The target was the ribosomal protein eL8/eL30/eS12/Gadd45 domain-containing protein from Oscillospiraceae.

Target sequence: MNNDRLLNFLGICKRAGMLLSGAETVTKAVNEGKAQLVLYAADVSENSLKGVLKAADANHVTAKRITHSKEELSFALGKHCGIVCTTDPGFAKKMIELTN

Starting nanobody, numbered sequentially along the chain: EVQLVESGGGVVQPGGSLRLSCAASGFTLSDYAMSWVRQAPGKGPEWVSWIWIDGDFTFYADSVKGRFTISRDNSKNTLYLQMNSLRPEDTALYYCATDYGGRPDLWSSSQGTLVTVSS

The predicted pose of the binder on its target:
Amino acid sequence: MNNDRLLNFLGICKRAGMLLSGAETVTKAVNEGKAQLVLYAADVSENSLKGVLKAADANHVTAKRITHSKEELSFALGKHCGIVCTTDPGFAKKMIELTN
Amino acid sequence: EVQLVESGGGVVQPGGSLRLSCAASGFTLSDYAMSWVRQAPGKGPEWVSWIWIDGDFTFYADSVKGRFTISRDNSKNTLYLQMNSLRPEDTALYYCATDYGGRPDLWSSSQGTLVTVSS
């Protein structure tokens, strides 16, 4: 059985309706104060990242690069994505623990 | 052989309580996030509740939030569901399952345990 704990937990966050994906959607959530944590895949392009990272920095939202590729993240979530955020503080706290 | 055996079901009146148990054998429960899933007569499976590997994070379907409590005792290799304020619509066959990414694996479940809530 695949025991990747971060991807496992992200799937639950998505099922709970607490996961947003995509650079534009995540940037909007960060600027609106809804995003509690941003995660992005290891191989997301700099063009895709720069807006999200600028917004996260300006709004003091943690953004962390994960070791997983876009392909791995997309497969786990059942949709093409390389950048996600959670809107829930509890999910965010646990995700931080799972990235360390 | 990997098995999950559910127990604790029964017949109760509306407003009553039941505690379900799920005993794991053939594998270590503490390696897995776990779910309870129920299936009412003539309906498809409905996810009920979920608990993280070490028990420190839980999540519930809106229909049971505030009434049901999932817990686990990893030292006893056992998962629990405390069901309070039961309603007729909670009548169903209840299964436990290992869960990956919000996808319960009912492959290892036994027959489930039947909960009937009726006047």

All structures and shifts in binding described here came from computation, not experiment.

The first mutant carried isoleucine in place of Leu29 in the nanobody's first binding loop (CDR1), with leucine in place of Asp105 and glutamate in place of Leu106 in its third (CDR3). None of the old residues had a steady contact with the target. Predicted affinity fell, and the starting design remained the parent sequence. The mutant could not be placed reliably on the target, and the contacts did not explain the loss.

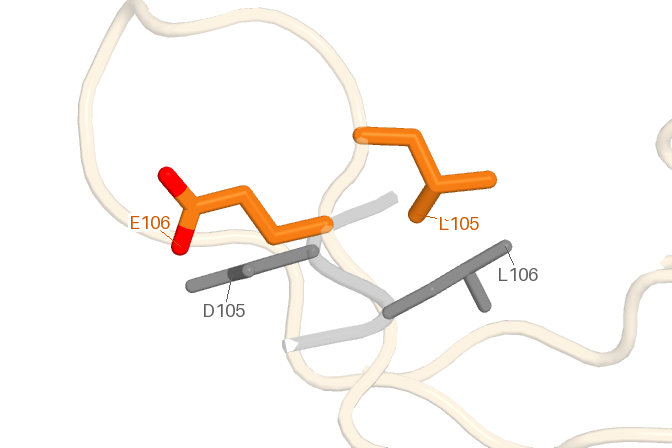
Leucine in place of Asp105 and glutamate in place of Leu106, overlaid on the parent's pose, with old side chains gray, new ones orange and no target residues (blue elsewhere) near enough to draw. Throughout, dashed lines are the polar contacts of just the one model drawn; the text counts only contacts that most of the models share.

Next came arginine in place of Trp52 and tryptophan in place of Asp56, both in CDR2, with serine in place of Tyr100 in CDR3. Trp52 had lain against target Arg5, Asn8, Phe9, Lys94 and Leu98, and Asp56 had formed a salt bridge with target Lys94, near Glu97. Tyr100 had touched target Asn2 and Asn8 and hydrogen-bonded to the backbone of Asp4. Computed binding went down sharply, and no dependable binding mode emerged. Losing the broad indole ring was a plausible cause, although all three swaps disturbed contacts.

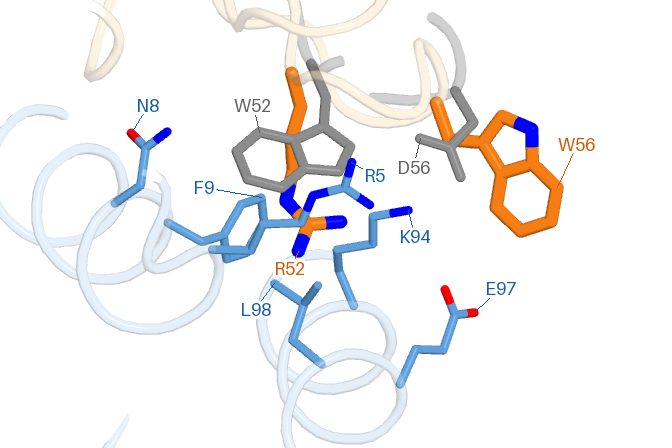
Arginine in place of Trp52 and tryptophan in place of Asp56, overlaid on the parent's pose beside target Arg5, Asn8, Phe9, Lys94, Glu97 and Leu98.

Glutamate in place of Leu106, which had no regular partner on the target, was then tried alone. This mutant scored below the parent sequence, and its position on the target was uncertain. No lost contact accounted for the result.

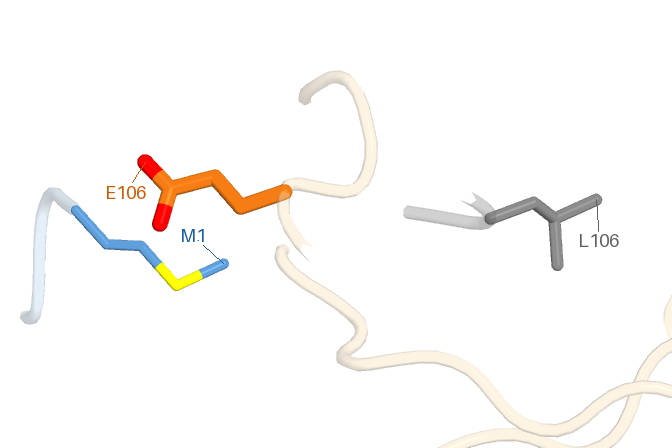
Glutamate in place of Leu106, overlaid on the parent's pose near target Met1.

Glycine in place of Tyr100 removed the side chain of a residue that had met target Asn2, Asp4 and Asn8. The swap was expected to reduce affinity. No convincing complex was found, which suggested that in this sequence nothing made up for the missing ring.

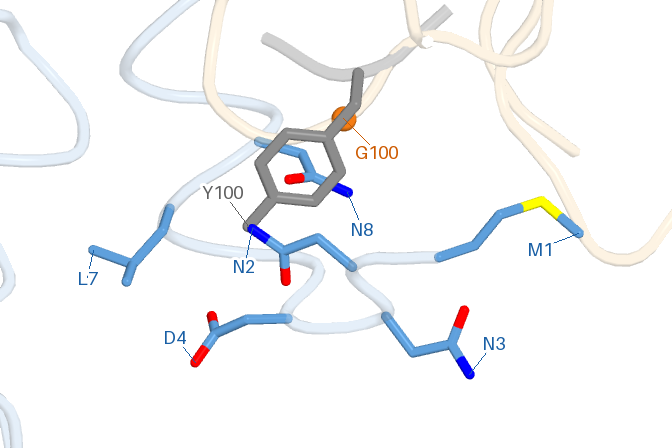
Glycine in place of Tyr100, with target Met1 to Asp4, Leu7 and Asn8.

Another mutant combined glycine in place of Tyr100 with aspartate in place of Gly55 in CDR2 and leucine in place of Asp105. Of the old residues, only the tyrosine had engaged the target, near its amino terminus. Predicted affinity rose greatly, and this became the parent sequence.

Gly100 only grazed target Asn8, while Asp55 and Leu105 made no lasting contacts. Elsewhere, binder Trp50 left target Phe9 and gained Arg15 and Alanine 16, binder Asp99 settled against target Ile12, and binder Gly102 lost its backbone hydrogen bond to target Arg15. The benefit may have been indirect, arising from how the loops sat. Because the glycine alone had been unfavorable, one or both companion swaps evidently mattered, but their shares could not be separated.

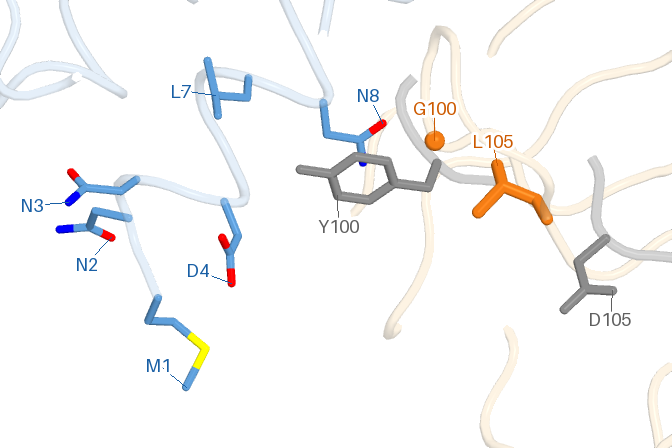
Glycine in place of Tyr100 and leucine in place of Asp105, with target Met1 to Asp4, Leu7 and Asn8.

In the new parent, leucine in place of Trp52 altered a residue spanning target Arg5, Asn8, Phe9, Ile12, Lys94 and Leu98. The mutant scored far below the parent sequence and had no well-defined placement. Hydrophobic character alone was apparently insufficient: leucine probably lacked the flat area needed to bridge these two helical stretches.

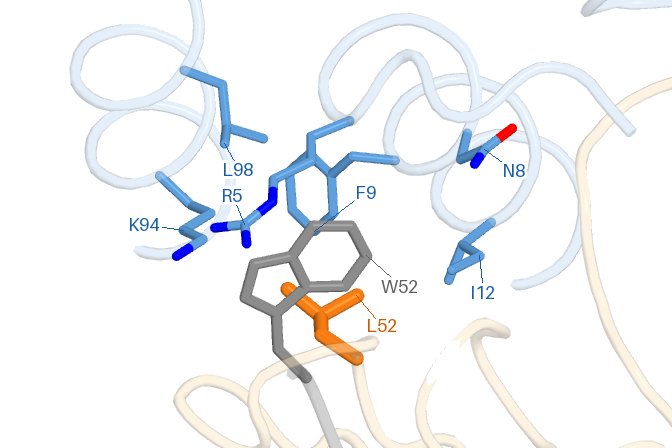
Leucine in place of Trp52, among target Arg5, Asn8, Phe9, Ile12, Lys94 and Leu98.

Glutamine in place of Asp56 was combined with tyrosine in place of Phe59, at the end of CDR2, and asparagine in place of Gly100. Asp56 by now had no steady partner, Phe59 rested on target Ala16, Met18 and Phe91, and Gly100 brushed target Asn8. Computed binding went far down, leaving the geometry unresolved. A hydroxyl may have been costly in the nonpolar patch around Phe59, though that swap was not isolated.

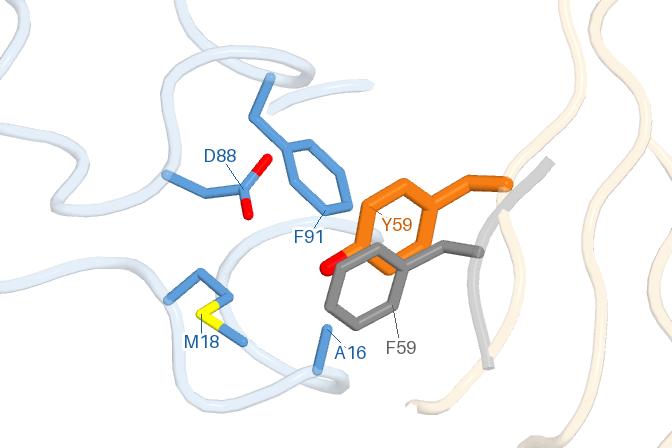
Tyrosine in place of Phe59, with target Ala16, Met18, Asp88 and Phe91.

The following mutant had serine in place of Ile53, aspartate in place of Gly100 and asparagine in place of Arg103. The old residues had met target Arg5, Asn8 (lightly) and Phe75, respectively. Predicted affinity fell steeply, with no trustworthy model of the complex. Shorter, polar side chains at 53 and 103 could have given up packing in both CDR2 and CDR3.

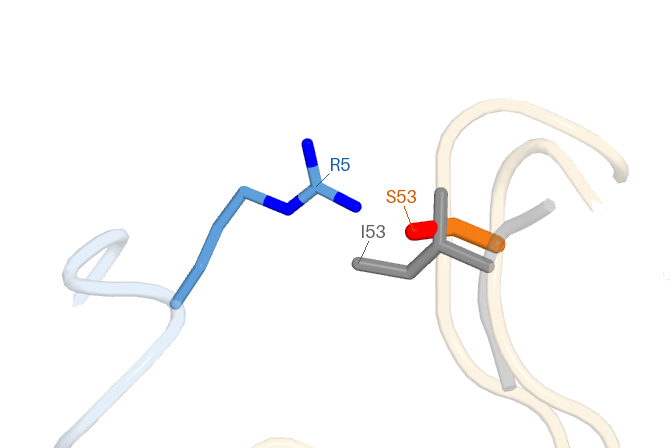
Serine in place of Ile53, beside target Arg5.

Tryptophan in place of Ile53 came with methionine in place of Phe59 and serine in place of Asp99. Ile53 had leaned on target Arg5, and Phe59 on the nonpolar patch. Asp99, at the start of CDR3, had made a backbone hydrogen bond to target Asn8, a contact with Ile12 and a salt bridge with Arg15. The combination was expected to reduce affinity severely. New contacts could not be assigned, but serine cannot form a salt bridge, one of several possible costs.

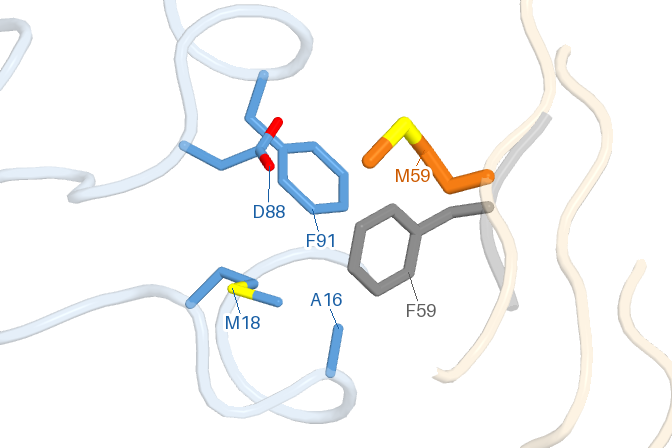
Methionine in place of Phe59, facing target Ala16, Met18, Asp88 and Phe91.

A single swap, glutamine in place of Asp99, changed that same partner of target Asn8, Ile12 and Arg15. Computed binding went down heavily, and the nanobody found no clear seat. The longer, neutral amide probably sacrificed both the charge pairing with Arg15 and the close fit against Ile12.

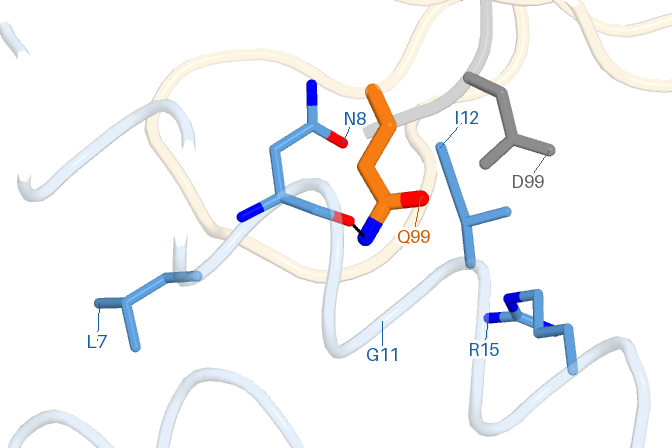
Glutamine in place of Asp99, with target Leu7, Asn8, Gly11, Ile12 and Arg15.

All three loops changed with asparagine in place of Ala33, phenylalanine in place of Trp52 and tyrosine in place of Gly101. Ala33 had lightly touched target Asn8 and Ile12, Trp52 had covered the patch around target Phe9, and the Gly101 backbone had hydrogen-bonded to target Asn8 and Arg15. This mutant scored far below the parent sequence. Its arrangement was uncertain, but a smaller ring at 52 and crowding at the two formerly small residues were both plausible penalties.

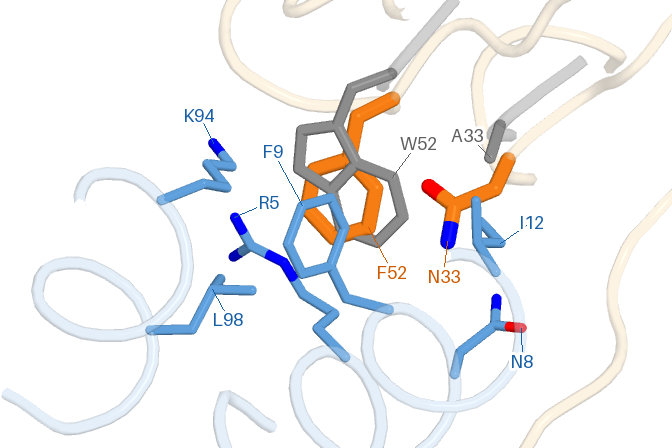
Phenylalanine in place of Trp52 and asparagine in place of Ala33, with target Arg5, Asn8, Phe9, Ile12, Lys94 and Leu98.

Serine in place of Asp31, leucine in place of Phe57 and lysine in place of Arg103 followed. Asp31 had no consistent contact, whereas Phe57 in CDR2 lay on target Phe9, Gly90, Phe91 and Lys94, and Arg103 on target Phe75. A large fall in predicted affinity resulted, without a reliable structure. A helical glycine such as target Gly90 leaves a shallow surface that a ring may cover better than branched leucine, though the other swaps may have contributed.

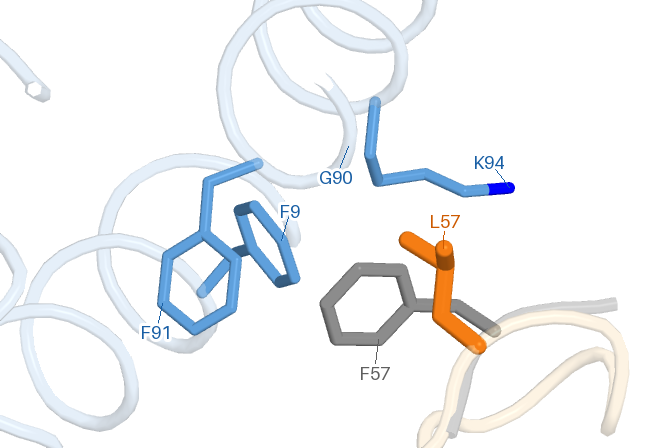
Leucine in place of Phe57, against target Phe9, Gly90, Phe91 and Lys94.

Glutamate in place of Asp56 lengthened a side chain that had no steady hold on the target. Computed binding was essentially unchanged, and the parent sequence was kept. Glu56 likewise found no partner, while binder Trp52 lost touch with target Leu98. Keeping the charge at an unengaged position presumably disturbed little.

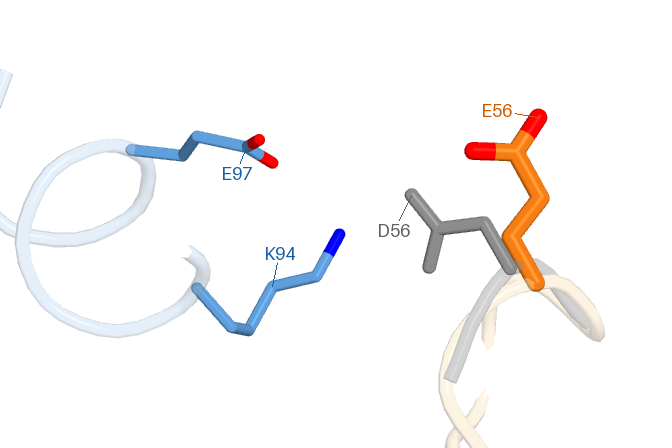
Glutamate in place of Asp56, near target Lys94 and Glu97.

Threonine in place of Ile53 put a hydroxyl where hydrocarbon had rested against target Arg5. Predicted affinity fell sharply. Yet Thr53 hydrogen-bonded to that arginine, and binder Asp54 gained a salt bridge with it. Polar pairings must compete with water, and these apparently did not repay the loss of isoleucine's nonpolar bulk.

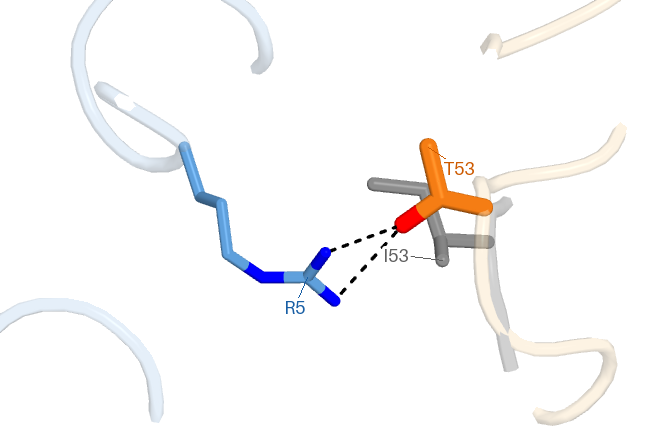
Threonine in place of Ile53, beside target Arg5.

Another mutant carried tyrosine in place of Trp50, tyrosine in place of Phe57 and valine in place of Gly100. Trp50 had covered target Ile12, Arg15 and Ala16, Phe57 had lain over target Gly90 and its neighbors, and Gly100 had skimmed target Asn8. It scored far below the parent sequence, with no settled orientation. Hydroxyls on largely nonpolar surfaces, or a stiffer CDR3, could have been responsible.

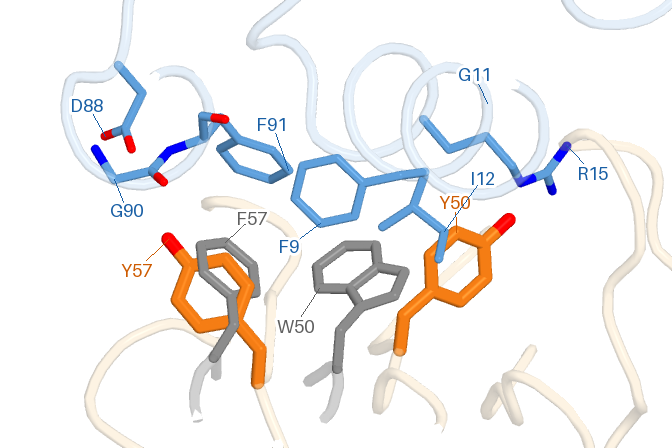
Tyrosines in place of Phe57 and Trp50, with target Phe9, Gly11, Ile12, Arg15, Asp88, Gly90 and Phe91.

Serine in place of Phe57 was joined by threonine in place of Asp99 and alanine in place of Gly102. Phe57 had met target Phe9 and Phe91, Asp99 had paired with target Arg15, and Gly102 had just reached target Gly11, Arg15 and Ala76. These swaps were expected to reduce affinity greatly. The complex was too uncertain to read, but removing a ring and a charge together was a likely cause.

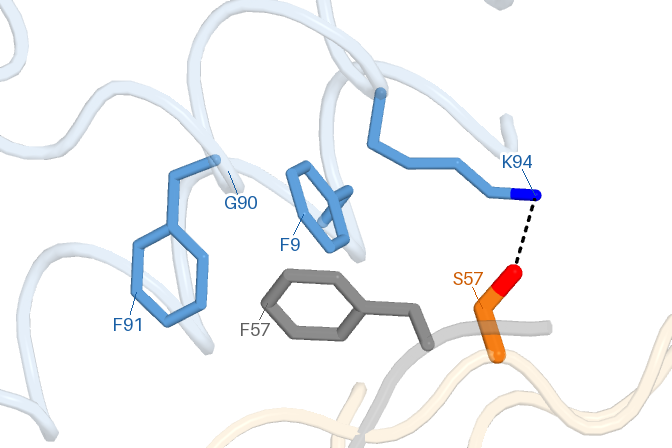
Serine in place of Phe57, with target Phe9, Gly90, Phe91 and Lys94.

Glutamate in place of Leu106 was tried again, now alongside Asp55, Gly100 and Leu105. The leucine still had no steady target contact. Computed binding went up, and the mutant became the parent sequence. Glu106 formed a salt bridge with target Arg15, which lost its hydrogen bond to the backbone of binder Gly101. Since the same swap had been unfavorable in the starting design, the intervening changes had probably positioned CDR3 so that the carboxylate could reach the arginine.

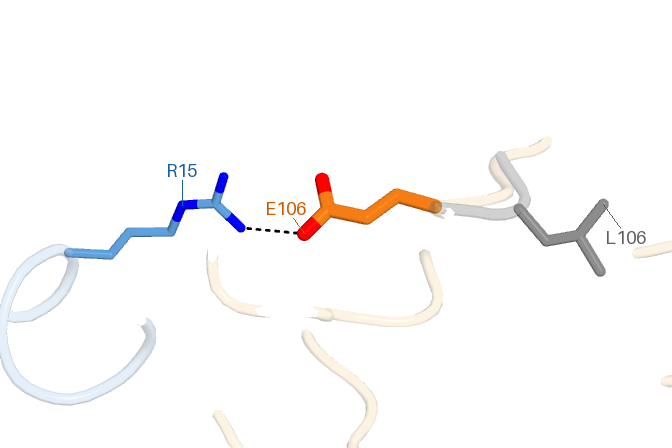
Glutamate in place of Leu106, with target Arg15.

Tyrosine in place of Gly100 restored the original residue at a position whose backbone now hydrogen-bonded to target Asn8. Predicted affinity fell, so glycine stayed. The tyrosine made only glancing contact with Asn8, without that bond or its former contacts with target Asn2 and Asp4. The ring seemed useful only when the loop let it reach the target's amino terminus.

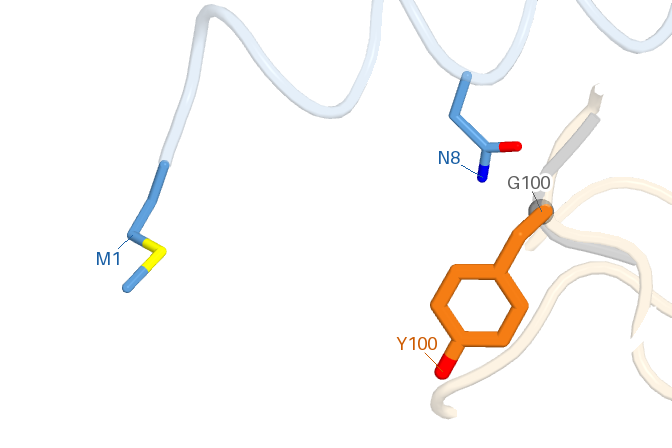
Tyrosine in place of Gly100, with target Met1 and Asn8.

The best design therefore had aspartate in place of Gly55, glycine in place of Tyr100, leucine in place of Asp105 and glutamate in place of Leu106. It scored far above the starting nanobody, and its interface was predicted with confidence.

Final sequence: EVQLVESGGGVVQPGGSLRLSCAASGFTLSDYAMSWVRQAPGKGPEWVSWIWIDDDFTFYADSVKGRFTISRDNSKNTLYLQMNSLRPEDTALYYCATDGGGRPLEWSSSQGTLVTVSS

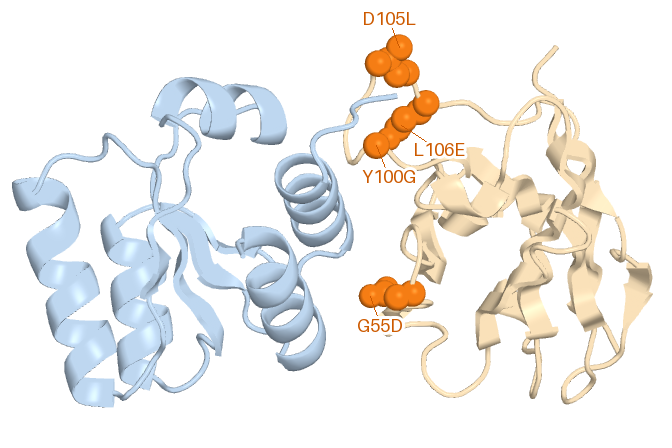
The whole final complex, with the target pale blue, the nanobody pale orange and side chains that differ from the start as orange spheres.

The predictions favored a binder that covered this target's helices with rings from CDR2: Trp50 over target Ile12, Arg15 and Ala16, Trp52 across the surface from target Arg5 and Phe9 to Lys94 and Leu98, Phe57 over target Gly90 and Phe91, and Phe59 at target Ala16 and Met18. They also favored nonpolar Ile53 against target Arg5. Target Arg15 was best met by binder Trp47 and two carboxylates, Asp99 and Glu106, and target Asn8 by the backbones of binder Asp99 and Gly100.

Single swaps argued against leucine at binder position 52, threonine at 53 and glutamine at 99. Combined swaps cautioned, less specifically, against altering the other CDR2 rings or enlarging the CDR3 glycines. Gly100 and Glu106 were expected to enhance affinity only in designs that also carried Asp55 and Leu105, so the predictions favored keeping the four together.